Client: This site on a PqqD family protein mixes acidic and basic side chains with an exposed tyrosine and a greasy patch. How does an antibody Fv satisfy them all?

The target: MTTVDPGALDHAVWARSDQLAFVEDDTEAVLLDLLSPFPVPLVLKGTAHAIWRRLEHPSTTVEILAGLADEYGVPREVLEEDVLSFLLQLSTADVVHRLPSR

The starting Fv: VH: QVQLQQPGAELVKPGASVKLSCKASGYTYLLDLMNWVKQRPGQGLEWIGNVLMGYGYPNYNEKFKNKATLTVDTSSSTAYMQLSSLTSDDSAFYYCVRTDHMDRFYWGQGTLVTVSA VL: EIVMTQAAPSVPVTPGESVSISCRSSKSVKDSDGNNVLNWFLQRPGQSPQLLIYRASNRASGVPDRFSGSGSETAFTLRTSRVEAEDVGVYYCMQNLQGRWTFGSGTKLELK

Backbone model:
């Protein structure tokens, strides 16, 4: 693996899967992929939950980072690697999808 | 359930420094902020600054940037505030206040710092 | 930067009365998501502050429904109906836009 271009995914649009059932409380979200032949609940806590809440509507990587950076008063560079890692993990779990660019 | 441990009191001499601790029980998430608030007896609340617990990134109230230094030890979930060049104006209660991504505020009991002349 | 003003330093009240406490900010406290990041705290004598209202109008968990918040951008009101003895203390408004806090000077609620 060579170096990752910071911002290579800036315009990637992320959206929650429309095939999920979920419940959410003040600490976590519990997701169930309805397309899975053997669905297992996925529990999102802490930072993963915070990122998932920013996907109430489809959002670009830059929009998610700008919202979090603004909320916490830090430069986006502080958060960028972890946010991208979480988005990719959620995508691998099929609870978030990357849409074509707009 | 989040709990914050602060020492109850510190007695210090003018001109010295003091390092106040705030230990969080339970798991600390990357996006938790630890805030510090000053309250002189019978007075209002002043925000000193915060630190983003997962990253050690500090933000300071301009009034306190030459007085306070905010740090975190992520391995022990402990935030620290060092107050330097102490004067009687620094005698106050100092609260740590943890905030999470769900708009919750968890207040410590406060540390009473007394700068004795 | 953002100055929070509570014009009344104290409000005397009789138990059972309704009371309103005002808070104004020097700049809008609306964040990029459209939320008014304005909180109300009650500090009872000898205690740490307790959150009553967050995001201008949302009641915190465990707070009696006689407390409500309203307002937007630069002008906010905390209202409590049928004041009880436990409501005595100092009420602070606080903005935390971009993770940076400013408190109002406080309004002391006193029983007559």
């Amino acid at each position: 693996m060579t170096t990752v271009d910071p911002g290579a995914l800036d315009h990637a649009v992320w959206a929650r899967s429309d095939q999920l059932a979920f419940v959410e409380d003040d600490t976590e979200a519990v997701l169930l992929d309805l397309l899975s032949p053997f669905p297992v609940p996925l529990v999102l806590k802490g930072t993963a939950h915070a990122i998932w809440r920013r996907l109430e509507h489809p959002s670009t990587t830059v929009e998610i980072l700008a919202g979090l950076a603004d909320e916490y008063g830090v430069p986006r560079e502080v958060l960028e690697e972890d946010v991208l890692s979480f988005l990719l993990q959620l995508s691998t779990a099929d609870v978030v999808h990357r849409l074509p660019s707009r | 359930q989040v709990q914050l441990q602060q020492p109850g009191a510190e007695l210090v001499k003018p001109g010295a420094s003091v390092k106040l601790s705030c230990k969080a029980s339970g798991y600390t998430y990357l996006l938790d902020l630890m805030n510090w608030v000053k309250q002189r007896p019978g007075q209002g609340l002043e925000w000193i600054g915060n630190v983003l617990m997962g990253y050690g990134y500090p933000n300071y109230n301009e009034k306190f940037k030459n007085k306070a230094t905010l740090t975190v030890d992520t391995s022990s979930s402990t935030a620290y505030m060092q107050l330097s060049s102490l004067t009687s104006d620094d005698s106050a209660f100092y609260y740590c206040v943890r905030t999470d991504h769900m708009d919750r505020f968890y207040w410590g009991q406060g540390t009473l710092v007394t700068v004795s002349a | 930067e953002i100055v929070m003003t509570q014009a009344a330093p104290s409000v005397p009240v009789t138990p059972g009365e309704s009371v309103s406490i005002s808070c104004r900010s020097s700049k809008s406290v609306k964040d990029s998501d459209g939320n008014n990041v304005l909180n109300w705290f009650l500090q009872r004598p000898g205690q740490s502050p307790q959150l009553l209202i967050y995001r201008a109008s949302n009641r915190a968990s465990g707070v009696p429904d006689r407390f409500s918040g309203s307002g937007s951008e630069t002008a906010f009101t905390l209202r409590t109906s049928r004041v009880e003895a436990e409501d005595v203390g100092v009420y602070y408004c606080m903005q935390n836009l971009q993770g940076r806090w400013t408190f109002g000077s406080g309004t002391k609620l006193e029983l007559k």

Consultant: Initially, heavy L31 and L33 lean on target Y72, while heavy Y55 and Y57 cover the patch of target V74, P75, V78 and L79. Numbering runs sequentially along each chain. All structures and binding effects here are a model's predictions, plausible but unmeasured.

Client: Does heavy L30F increase binding, decrease it or leave it unchanged?

Consultant: A large decrease is predicted. The CDR-H1 leucine only grazes target T47 and D82. With phenylalanine, no reliable pose emerges, leaving the cause unclear.

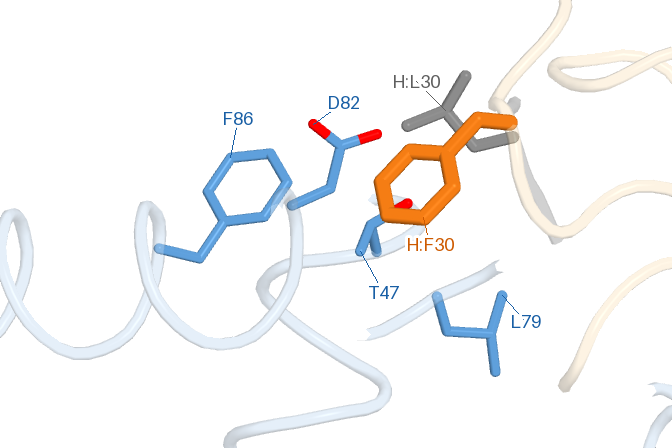
Heavy L30F beside target T47, L79, D82 and F86, with the old side chain gray, the new orange and the target blue. These views use one predicted model apiece and draw its polar contacts as dashes; the text follows the consensus of the predictions, so the two can differ.

Client: Does heavy D100R weaken the interaction?

Consultant: No, it is predicted to be essentially unaffected. This CDR-H3 residue gains a backbone hydrogen bond to target Y72, while heavy H101 trades target G46 and A50 for D26 and R53. The changes may cancel, and the parent, our best design so far, stays.

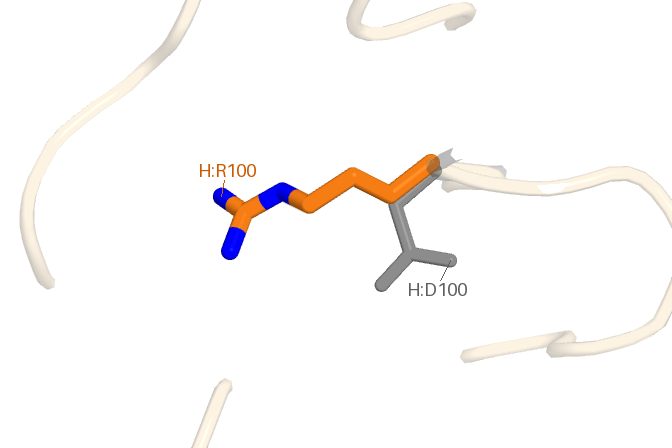
Heavy D100R, with no target residue near enough to draw.

Client: Would light S32I hurt how the binder sticks?

Consultant: No, it should help, and it becomes the parent. The CDR-L1 serine hydrogen-bonds to target D70; isoleucine instead rests against A66 and D70. Covering that helix surface probably outweighs an exposed hydrogen bond that water can replace.

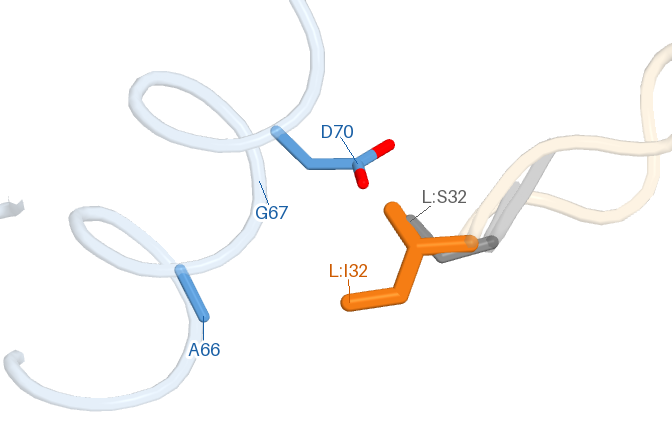
Light S32I with target A66, G67 and D70.

Client: What do heavy T28D, heavy L33H and light G99A together do to affinity?

Consultant: They lower predicted affinity sharply. In the parent, heavy T28 has no stable contact, heavy L33 touches target Y72, and light G99 skims D70 and E71. The variant has no dependable pose, and no single swap can be blamed.

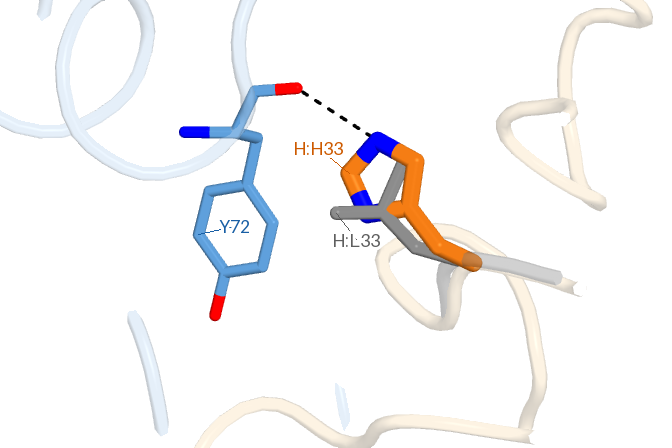
Heavy L33H with target Y72.

Client: On this parent, would heavy L30F tighten or loosen the grip?

Consultant: Loosen it, the model predicts. Leucine's backbone hydrogen bond to target T47 disappears, and phenylalanine only brushes T47 and D82. In this setting, the ring seems to offer little in return.

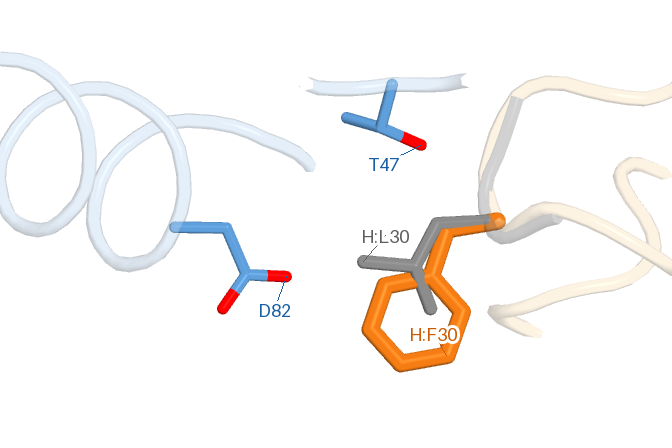
Heavy L30F with target T47 and D82.

Client: Is binding worse or better with heavy T99S, heavy D100R and light G99A?

Consultant: Better, by prediction, and all three carry forward. In CDR-L3, light A99 now lies against target Y72. Heavy position 99 stays out of contact, and heavy R100 grazes target T27 where aspartate grazed Y72. Heavy H101 gains hydrogen bonds to target R53 and the D26 backbone. The credit cannot be divided.

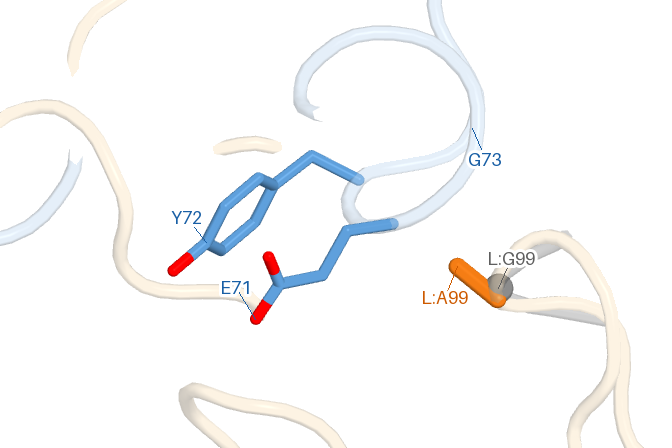
Light G99A with target E71, Y72 and G73.

Client: How would you classify heavy L31V, L33D and Y57I together?

Consultant: As a large predicted decrease, with no trustworthy pose. Both leucines touch target Y72, and the CDR-H2 tyrosine covers V74, P75 and V78. Smaller side chains and a charge beside Y72 plausibly spoil that nonpolar fit.

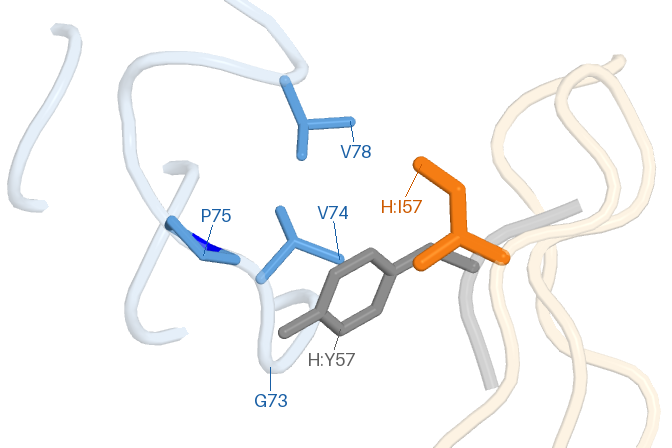
Heavy Y57I laid onto the parent's pose, with target G73, V74, P75 and V78.

Client: Does light D31F weaken the interaction?

Consultant: Yes, the model weakens it greatly and finds no convincing pose. The aspartate sits near target D70, a like charge, so replacing it looks attractive. Perhaps it shapes CDR-L1, or the ring suits these charged surroundings poorly; the contacts don't say.

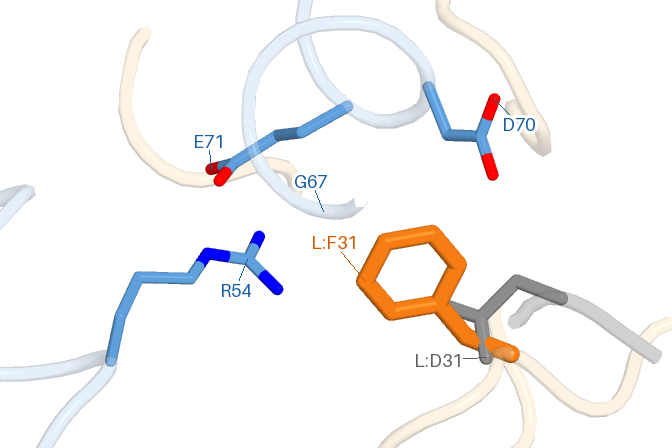
Light D31F with target R54, G67, D70 and E71.

Client: Would heavy L33H alone hurt?

Consultant: No, it is expected to help, and it joins the parent. Histidine keeps leucine's contact with target Y72 and adds a hydrogen bond to its backbone, apparently serving both the ring and the polar main chain. Heavy Y29 also gains hydrogen bonds to target H49 and the G46 backbone. So this swap's earlier setback probably reflects its companions or that parent.

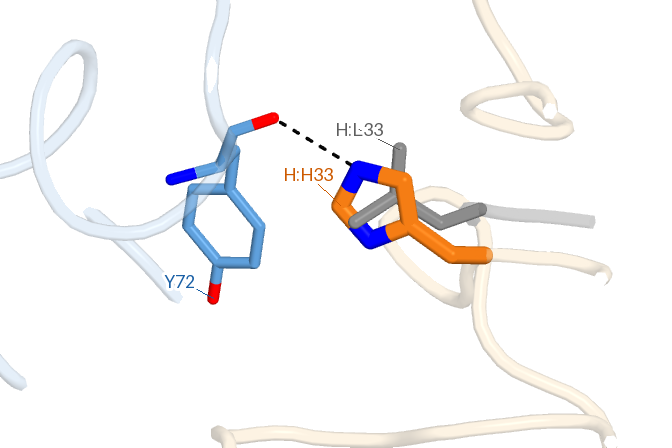
Heavy L33H with target Y72.

Client: What do heavy L31D, Y55I and Y57N do to affinity?

Consultant: Predicted affinity falls steeply, and no pose is credible. Heavy Y55 covers target V78 and L79 while hydrogen-bonding to T47 and D82, a double role isoleucine cannot fill. The other swaps put polar groups where the parent meets target Y72 and the greasy patch. Any could contribute.

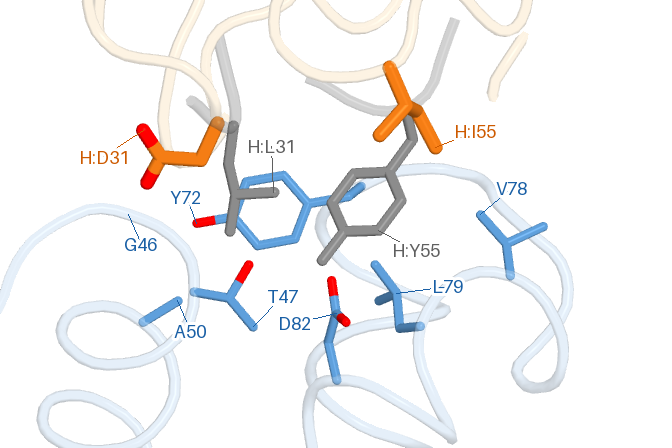
Heavy Y55I and L31D laid onto the parent's pose, with target T47, Y72, V78, L79 and D82.

Client: Would heavy L31G, L52F and Y106M tighten or loosen the grip?

Consultant: Loosen it greatly in the model, leaving the pose uncertain. Both leucines flank target Y72, whereas heavy Y106 hardly reaches D26. Removing one flank and enlarging the other may distort the pocket.

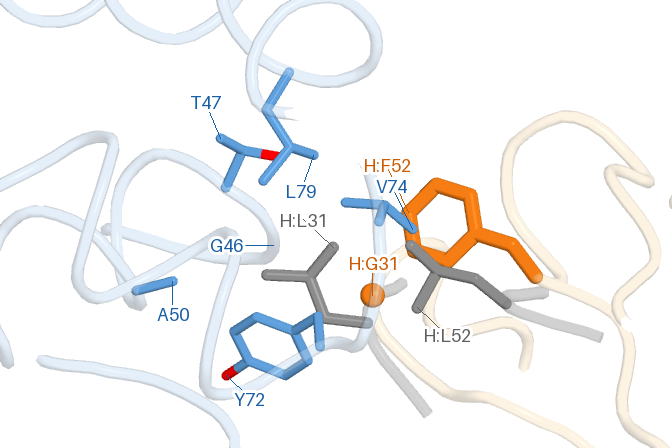
Heavy L52F and L31G laid onto the parent's pose, with target T47, Y72, V74 and L79.

Client: Is binding worse or better with heavy L30F, heavy H101T and light D31G?

Consultant: It is predicted to be worse. Heavy H101 hydrogen-bonds to target Y72 and the D26 backbone and rests on R53; threonine merely brushes D26. That loss is a plausible cause, though not isolated. Heavy F30 keeps leucine's contact with target G46, and light G31 just skims D70.

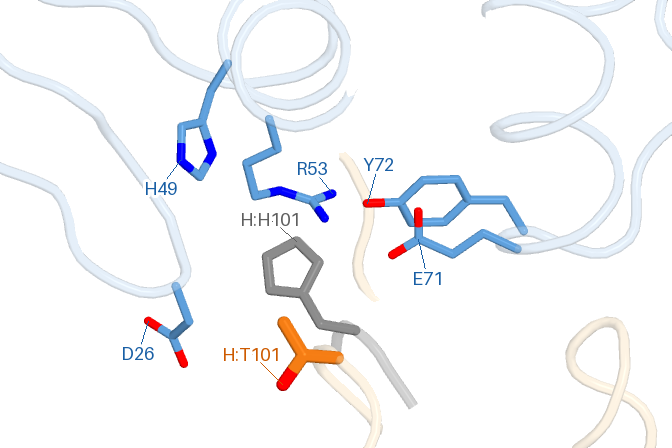
Heavy H101T with target D26, H49, R53, E71 and Y72.

Client: Is binding increased, decreased or unchanged by light D33S?

Consultant: Decreased, according to the prediction. A salt bridge with target R54 becomes a hydrogen bond to a neutral serine, suggesting that the negative charge matters.

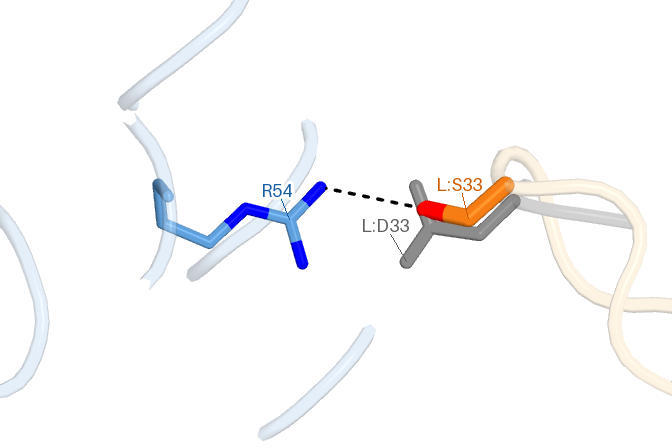
Light D33S with target R54.

Client: Do heavy L31R, R104L and Y106V weaken the interaction?

Consultant: Yes, the predicted weakening is large, and the pose shifts. Heavy R31 still touches target Y72 and bonds to the D26 backbone, but brings positive charge near R53. Heavy L104 loses arginine's salt bridge with target D26, and heavy V106 makes no lasting contact. Both charge changes look unfavorable.

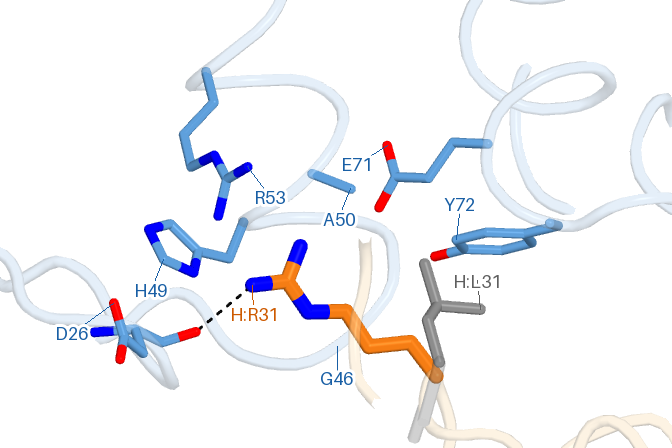
Heavy L31R with target D26, G46, R53 and Y72.

Client: Would heavy Y27R, L30F and D103G hurt?

Consultant: No, they should help, and all are kept. Heavy R27 forms a salt bridge with target D25 and a hydrogen bond to T27, where tyrosine had no firm contact. Heavy F30 rests on target G46 as leucine did, and heavy position 103 stays out of contact. The arginine is the likeliest contributor, though never tested alone; the phenylalanine may simply be tolerated here.

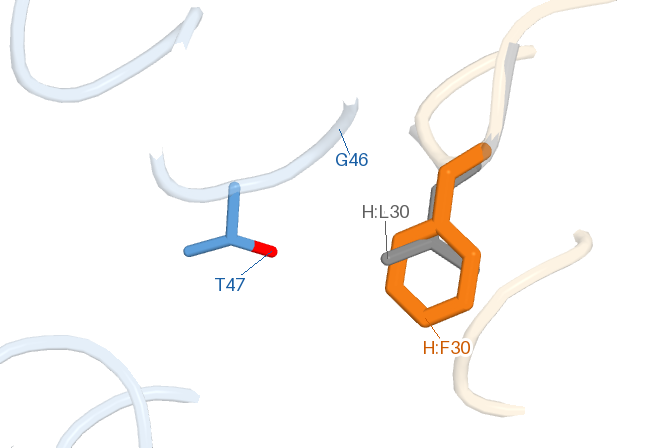
Heavy L30F with target G46 and T47.

Client: What does light Q98G do to affinity?

Consultant: Nothing meaningful; predicted affinity holds steady and the parent stays. Glutamine touches and hydrogen-bonds to target D70, while glycine scarcely reaches D70 or G73, so that bond seems dispensable.

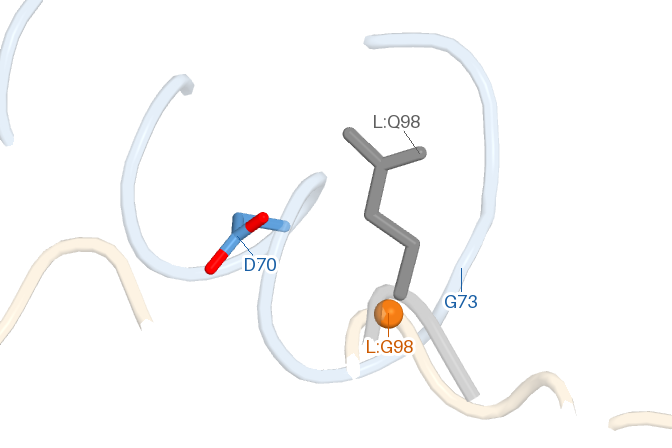
Light Q98G with target D70 and G73.

Client: Which design comes out best?

Consultant: The one with heavy Y27R, L30F, L33H, T99S, D100R and D103G, plus light S32I and G99A. Its interface is confidently modelled, and it is predicted to bind far better than the start.

Its sequences: VH: QVQLQQPGAELVKPGASVKLSCKASGRTYFLDHMNWVKQRPGQGLEWIGNVLMGYGYPNYNEKFKNKATLTVDTSSSTAYMQLSSLTSDDSAFYYCVRSRHMGRFYWGQGTLVTVSA VL: EIVMTQAAPSVPVTPGESVSISCRSSKSVKDIDGNNVLNWFLQRPGQSPQLLIYRASNRASGVPDRFSGSGSETAFTLRTSRVEAEDVGVYYCMQNLQARWTFGSGTKLELK

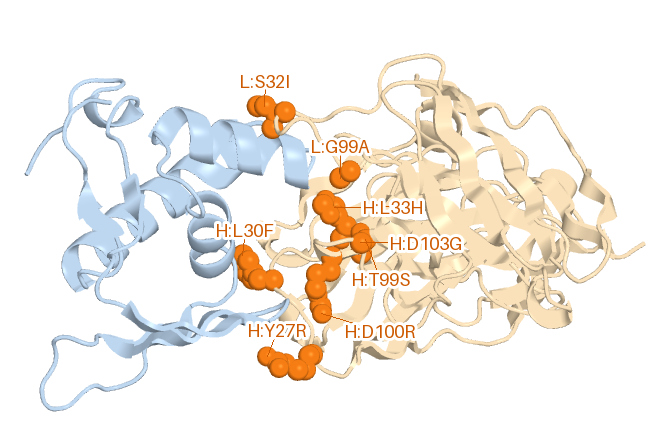
The final complex, target pale blue and binder pale orange, with side chains that differ from the start as orange spheres.

Client: So what does this target want?

Consultant: The predictions favor enclosing target Y72 with heavy L31, L52 and H33, and covering the greasy patch with heavy Y55 and Y57. They favor positive charge at target D25 and D26, supplied by heavy R27, R100 and R104, with heavy H101 alongside. Target R54 prefers an acid at light 33, and target A66 a nonpolar neighbor at light 32.

They disfavor a bulky ring at light 31 and, on evidence from combined swaps only, shrinking or charging heavy L31 or replacing those two tyrosines. Heavy F30 fares poorly alone, so it is no general recipe.